# Substitutions in a minibinder against D-dopachrome decarboxylase

The target is D-dopachrome decarboxylase: MPFVELDTNLPAGRVPAGLEKRLCAATAAILSKPEDRVNVTLRPGLAMAVNGSTDPCAQLIISSIGVVGTAEENRGHSARFFEFLTKEMGLGQDRVPSEAPRRVRE

The starting binder is: HDRDRDRDRDDRESRMTLTLSTNPDGSPTAVVEVQAGRRRWVLRKQPTRDPRGNPIPPNIPPPAPNERPVAVEDGVRINGYTYVMTEYEVLQ

Here is the predicted structure of the unmutated complex.
Amino acid sequence: MPFVELDTNLPAGRVPAGLEKRLCAATAAILSKPEDRVNVTLRPGLAMAVNGSTDPCAQLIISSIGVVGTAEENRGHSARFFEFLTKEMGLGQDRVPSEAPRRVRE
Amino acid sequence: HDRDRDRDRDDRESRMTLTLSTNPDGSPTAVVEVQAGRRRWVLRKQPTRDPRGNPIPPNIPPPAPNERPVAVEDGVRINGYTYVMTEYEVLQ
Repeated sequence: MPFVELDTNLPAGRVPAGLEKRLCAATAAILSKPEDRVNVTLRPGLAMAVNGSTDPCAQLIISSIGVVGTAEENRGHSARFFEFLTKEMGLGQDRVPSEAPRRVRE
Repeated sequence: HDRDRDRDRDDRESRMTLTLSTNPDGSPTAVVEVQAGRRRWVLRKQPTRDPRGNPIPPNIPPPAPNERPVAVEDGVRINGYTYVMTEYEVLQ
């Protein structure tokens, strides 16, 4: 049974509604576990410092028996969790590494 | 059966920790740590170039006293991002 904790110093009003349920679904899909076996705790508004900074941050902790895969599987799981969190929380976003086409307006 | 495919499947609890934050220069930083038993993998999202285009060498923190490095893989590419992966053996 995956146990998932998401800690952030974002205030509760800045965390998207329903994130805890979407995180259940995402964890289930990424780790190939039943969604109803995933437990999520979301803790916003925390006093947090990461790398000596209190700028907006988040920490996701996933604990489960048998979650570890091969190194290649762990890379894939990591990328999918990063993509999920950056999209949902607006944290740690980089540009997509490909060049974006420019549109001529008007 | 997909859940029976790995005979070496470890019943030990495993942990993945993903941290999203900001470096002092304002750039995003991301680290993933996966630990199961006496193995720990750390994946650090690290740019290969600074904003001026100069190459950046990999930055890997020293290992903790209770672990030793087993492998380092630089320049790992996943979904268009570049990572450094380090594998450790946990000595306790």

All structures and binding outcomes here are computed predictions, not measurements.

## Leucine 18 to tyrosine and leucine 20 to threonine

In the binder's first strand, Leu18 and Leu20 both lie against target Phe82 and Leu85, with Leu18 also reaching target Phe81 and Leu20 target Leu91. The mutant is predicted to bind worse than its parent sequence, the starting binder.

Backbone pairing with target Leu60 and Ala58 survives, but Tyr18 loses Phe81, and Thr20 loses Phe82 and Leu85. This hydrophobic patch probably suits leucine better than side chains bearing hydroxyls, though either substitution could be responsible.

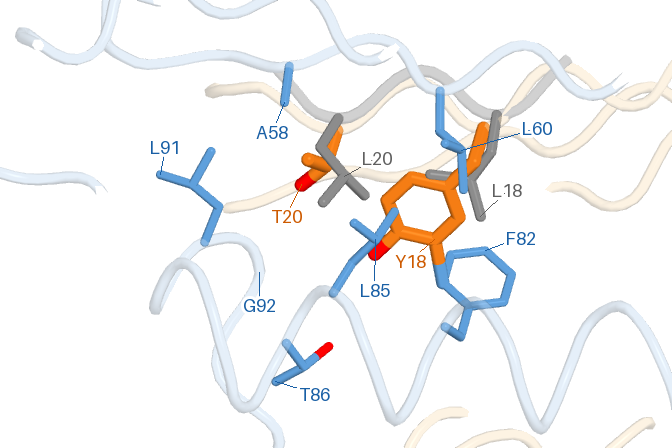
Leucine 18 to tyrosine and leucine 20 to threonine near target Phe82, Leu85 and Leu91, with old side chains gray, new ones orange and target residues blue. In every panel, a dashed line is a polar contact in that particular model; the text follows the consensus of the predictions, so the two can differ.

## Methionine 16 to leucine

Binder Met16, in the first strand, pairs with the backbone of target Ile62 and rests against target Ile62, His77 and Phe81. Predicted affinity is essentially unchanged, so the parent sequence stays.

Leu16 keeps all these contacts, suggesting that either nonpolar side chain can fill the space.

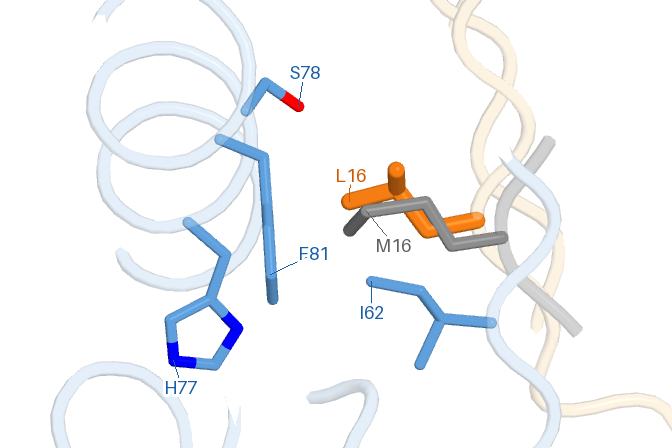
Methionine 16 to leucine beside target Ile62, His77 and Phe81.

## Serine 14 to glutamine

Early in the same strand, binder Ser14 hydrogen-bonds to the backbone of target Ser64 and Val67 and touches target Val68. The mutant is expected to bind about as well as the parent sequence and is not kept.

Gln14 reaches the target backbone at Gly66, Val67 and Val68. These hydrogen bonds may only repay the cost of ordering a longer side chain.

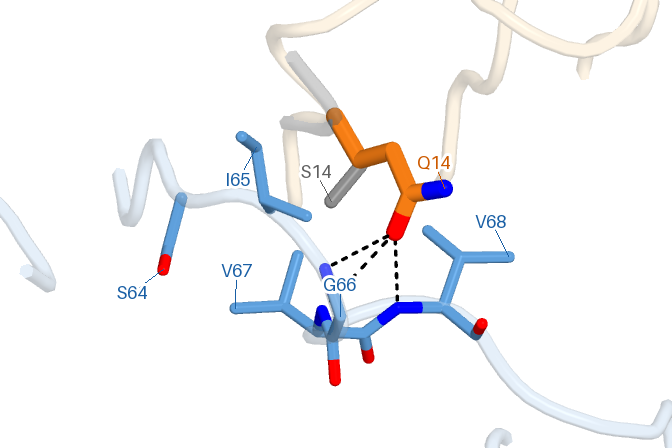
Serine 14 to glutamine alongside target Ser64 through Val68.

## Aspartate 10 to threonine

Asp10, in a binder loop, only grazes target Gly66. Predicted affinity holds level, and the parent sequence remains.

Thr10 brushes target Ile65 and Gly66, probably too lightly to matter.

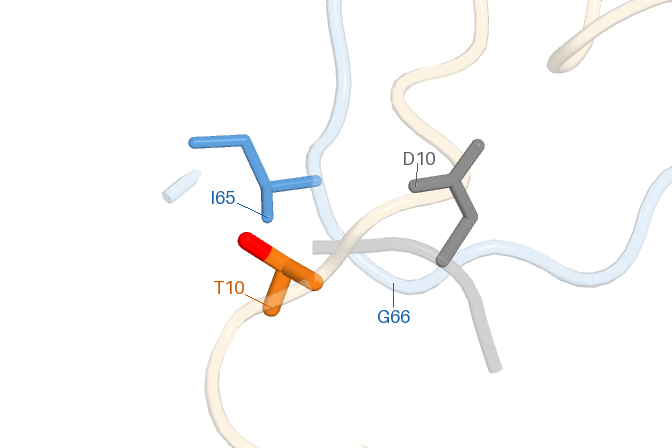
Aspartate 10 to threonine near target Ile65 and Gly66.

## Leucine 18 to serine and serine 21 to alanine

Binder Leu18 sits against target Phe81, Phe82 and Leu85, while Ser21, farther along the strand, touches target Val50. This mutant is expected to be a far weaker binder and is dropped.

No reliable bound arrangement emerges, so its contacts cannot be read. A small polar serine plausibly leaves the hydrophobic patch unfilled, although the two substitutions are not tested separately.

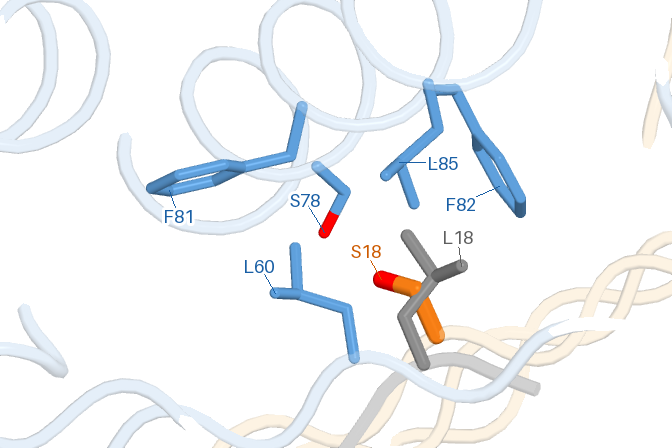
Leucine 18 to serine with target Phe81, Phe82 and Leu85.

## Serine 14 to glutamate and tyrosine 81 to glutamate

Binder Ser14 bonds to the backbone of target Ser64 and Val67, and binder Tyr81, in the fifth strand, leans on target Asp94. Predicted affinity increases greatly, and the mutant becomes the parent sequence.

Glu14 hydrogen-bonds to the target backbone at Gly66, Val67 and Val68, while Glu81 scarcely reaches target Gln93. A carboxylate may suit the loop's backbone NH groups better than neutral glutamine, which reaches the same residues without benefit. Removing tyrosine could also contribute, so the credit belongs to the pair.

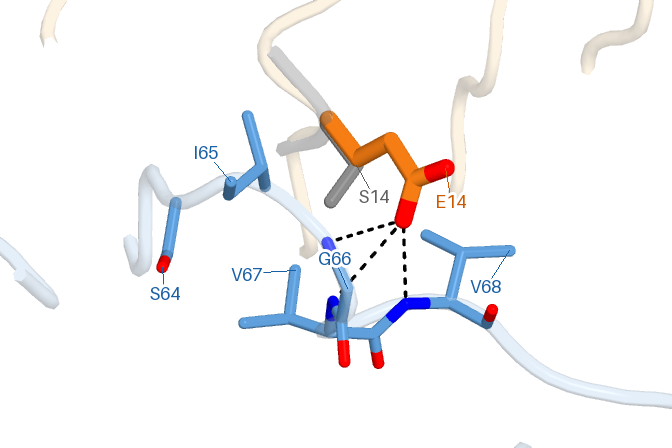
Serine 14 to glutamate beside target Gly66, Val67 and Val68.

## Valine 34 to methionine

In the binder's second strand, Val34 touches target Val68 and Asn74. The mutant is predicted to bind better and is carried forward.

Met34 has the same partners. Its longer, flexible side chain may fit them more closely, but contacts elsewhere are both gained and lost, leaving the cause uncertain.

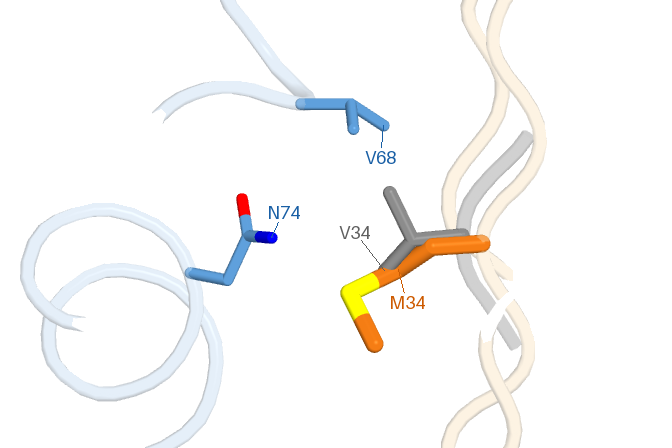
Valine 34 to methionine with target Val68 and Asn74.

## Glutamate 14 to valine

In the current parent sequence, binder Glu14 touches target Ile65 and hydrogen-bonds to the backbone of target Gly66. Predicted affinity decreases sharply, so glutamate stays.

Val14 retains only backbone pairing with target Ser64, and the binder shifts. Unlike serine, glutamine and glutamate, valine offers no side-chain hydrogen bond, which this target loop appears to need.

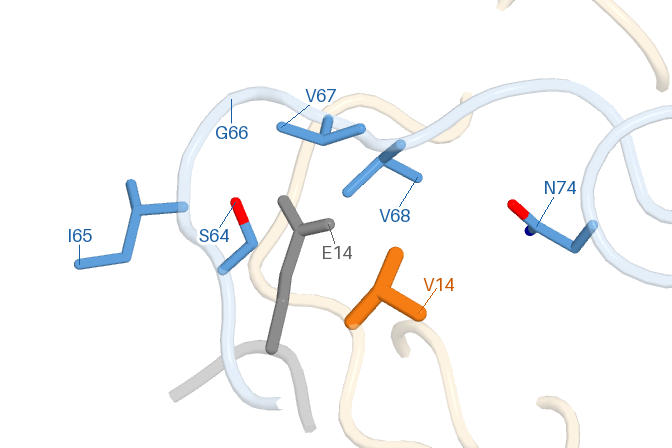
Glutamate 14 to valine near target Ser64, Ile65 and Gly66.

## Aspartate 11 to asparagine and leucine 18 to glutamine

Binder loop residue Asp11 touches target Ile65, and binder Leu18 now nestles among target Leu60, Ser78, Phe81 and Phe82. The mutant is expected to be a weaker binder and is set aside.

Asn11 has no lasting contact. Gln18 still meets both phenylalanines and adds hydrogen bonds to the target backbone at Ser78 and Phe82. These may not offset burying a polar amide, though the lost Ile65 contact could also matter.

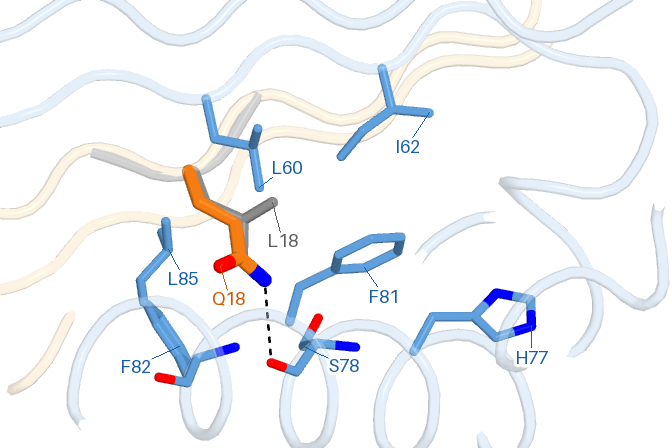
Leucine 18 to glutamine among target Leu60, Ser78, Phe81 and Phe82.

## Lysine 45 to asparagine

Lys45, in the binder's third strand, forms a salt bridge with target Asp94. The mutant is predicted to bind much worse, leaving the parent sequence in place.

Asn45 finds no stable partner, and the binder moves on the target. The likely problem is that this short side chain gives up an interaction without supplying another.

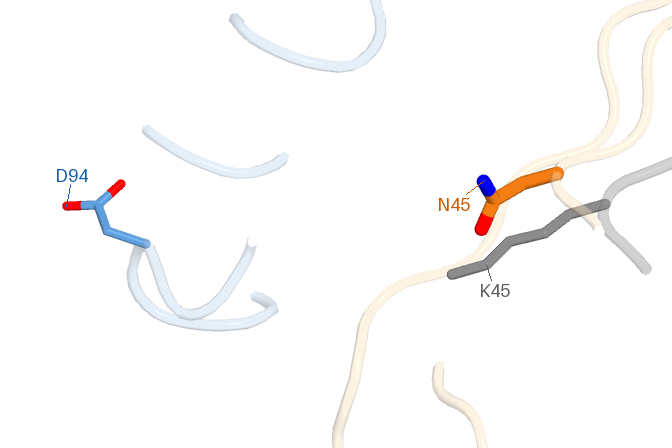
Lysine 45 to asparagine with target Asp94.

## Lysine 45 to phenylalanine

Binder Lys45, paired with target Asp94, is this time exchanged for an aromatic residue. The mutant is expected to be a stronger binder and becomes the parent sequence.

The binder again shifts, and Phe45 settles against Ser78, Ala79 and Phe82 on the target helix. Covering this largely nonpolar surface seems to more than replace the salt bridge. Position 45 apparently needs a useful contact, which need not be a charged one.

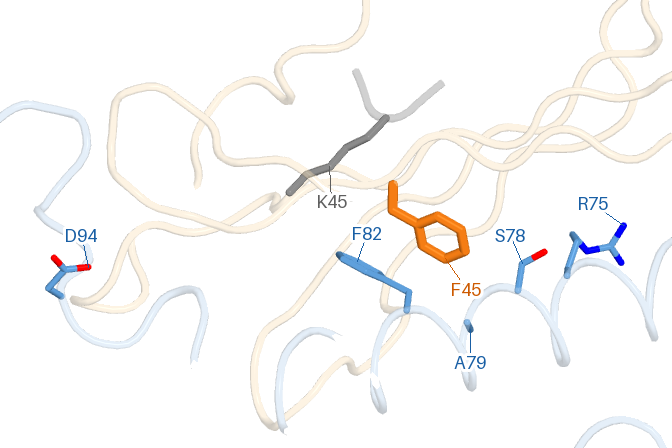
Lysine 45 to phenylalanine with target Ser78, Ala79, Phe82 and Asp94.

## Glutamate 73 to aspartate and glutamate 87 to proline

Binder Glu73 and Glu87, in the fourth and fifth strands, both form salt bridges with target Arg75. Predicted affinity decreases steeply, and neither substitution is kept.

Both new residues lose steady contact with the target, and several binder contacts with target Arg95 disappear too. Aspartate may be too short, and proline, lacking a backbone NH, may distort its strand; their effects cannot be separated here.

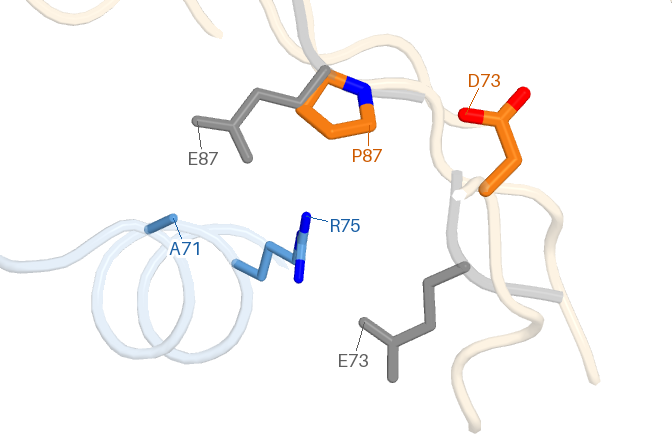
Glutamate 73 to aspartate and glutamate 87 to proline near target Ala71 and Arg75.

## Asparagine 79 to lysine

From a binder loop, Asn79 hydrogen-bonds to target Glu83 and Thr86 and touches target Lys87. Predicted binding is about the same, so asparagine remains.

Lys79 keeps the bond from its own backbone to Glu83, lies against Thr86 and Lys87, and bonds to the backbone of target Leu91. The gains and losses probably balance.

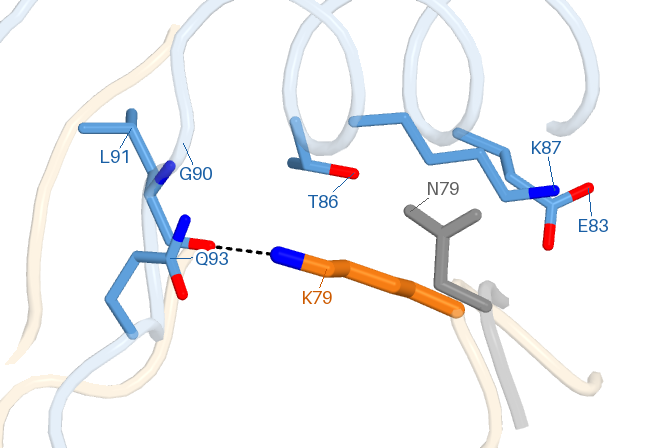
Asparagine 79 to lysine near target Glu83, Thr86, Lys87 and Leu91.

## Tyrosine 83 to phenylalanine and glutamate 87 to glutamine

In the binder's fifth strand, Tyr83 touches target Phe82, and Glu87 pairs with target Arg75. Predicted affinity hardly moves, and the parent sequence is retained.

Phe83 still meets Phe82, while Gln87 hydrogen-bonds to Arg75 and the backbone of target Ala71. The hydroxyl and the charge both seem dispensable when packing and hydrogen bonding persist.

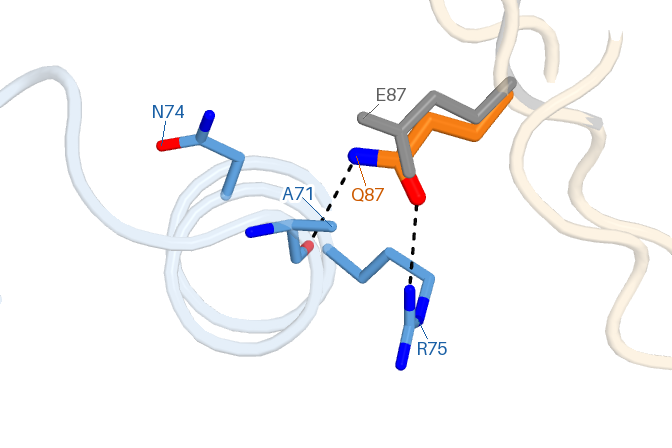
Glutamate 87 to glutamine beside target Ala71, Asn74 and Arg75.

## Asparagine 79 to glutamine

Binder Asn79, which contacts target Glu83, Thr86 and Lys87, is lengthened by one carbon. The mutant is expected to bind much like the parent sequence and is not adopted.

Gln79 engages the same three residues with rearranged hydrogen bonds, again suggesting that this position accepts various polar side chains.

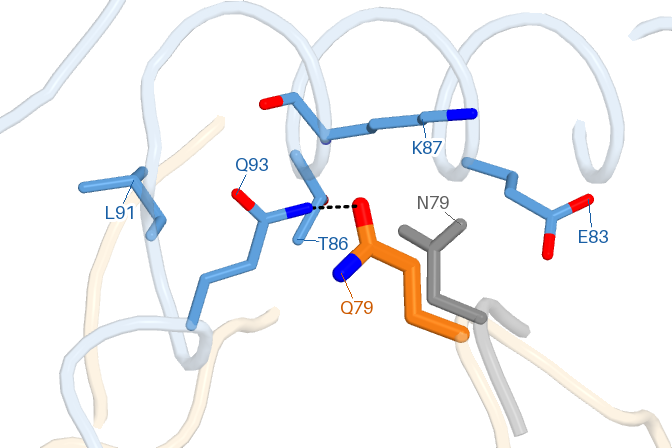
Asparagine 79 to glutamine near target Glu83, Thr86 and Lys87.

## Histidine 1 to methionine

His1, at the binder's amino terminus, has no persistent target contact. Predicted affinity is effectively unchanged, and histidine stays.

Met1 likewise finds no partner, presumably because it lies away from the interface.

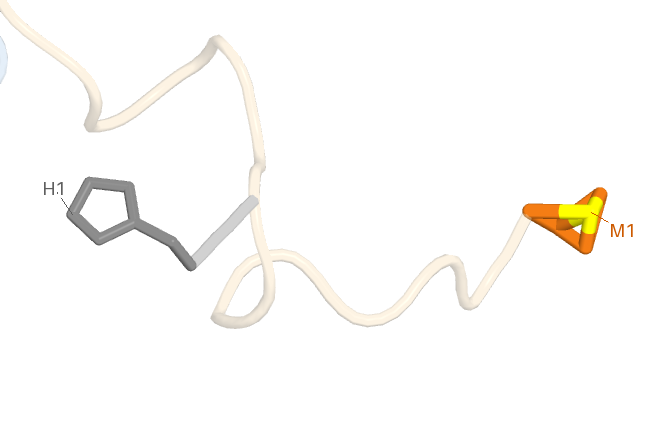
Histidine 1 to methionine, with the old binder overlaid on the new pose and no target residue near enough to draw.

## The resulting binder and what the target favors

The best design overall is: HDRDRDRDRDDREERMTLTLSTNPDGSPTAVVEMQAGRRRWVLRFQPTRDPRGNPIPPNIPPPAPNERPVAVEDGVRINGETYVMTEYEVLQ

It carries serine 14 to glutamate, valine 34 to methionine, lysine 45 to phenylalanine and tyrosine 81 to glutamate. It is predicted to bind far better than the starting binder, with a confidently modelled interface.

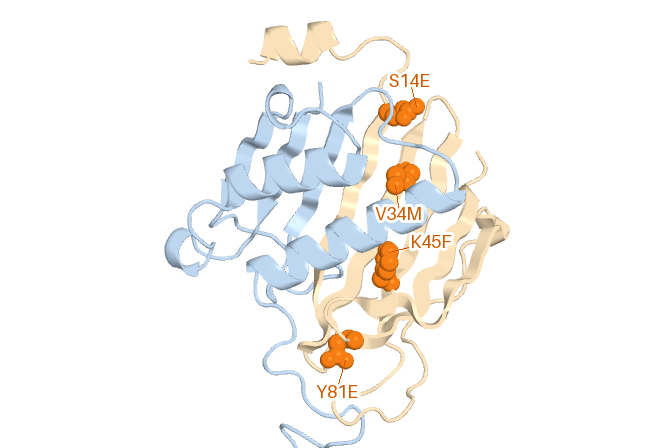
The final complex, with the target pale blue, the binder pale orange and side chains that differ from the start as orange spheres.

The predictions favor a binder strand whose positions 14, 16, 18 and 20 pair with the backbone of target Ser64, Ile62, Leu60 and Ala58. Binder position 14 does best with a hydrogen-bonding side chain, glutamate in the best design. Methionine or leucine at 16, leucines at 18 and 20, and phenylalanine at 45 cover the hydrophobic surface around target Phe81 and Phe82, while methionine at 34 meets target Val68 and Asn74. For target Arg75, the predictions support binder glutamate at 73 and glutamate or glutamine at 87.

They disfavor valine at binder position 14 and asparagine at 45. Less certainly, because the substitutions come in pairs, they also argue against polar groups at 18 and 20, a shorter acid at 73 and proline at 87.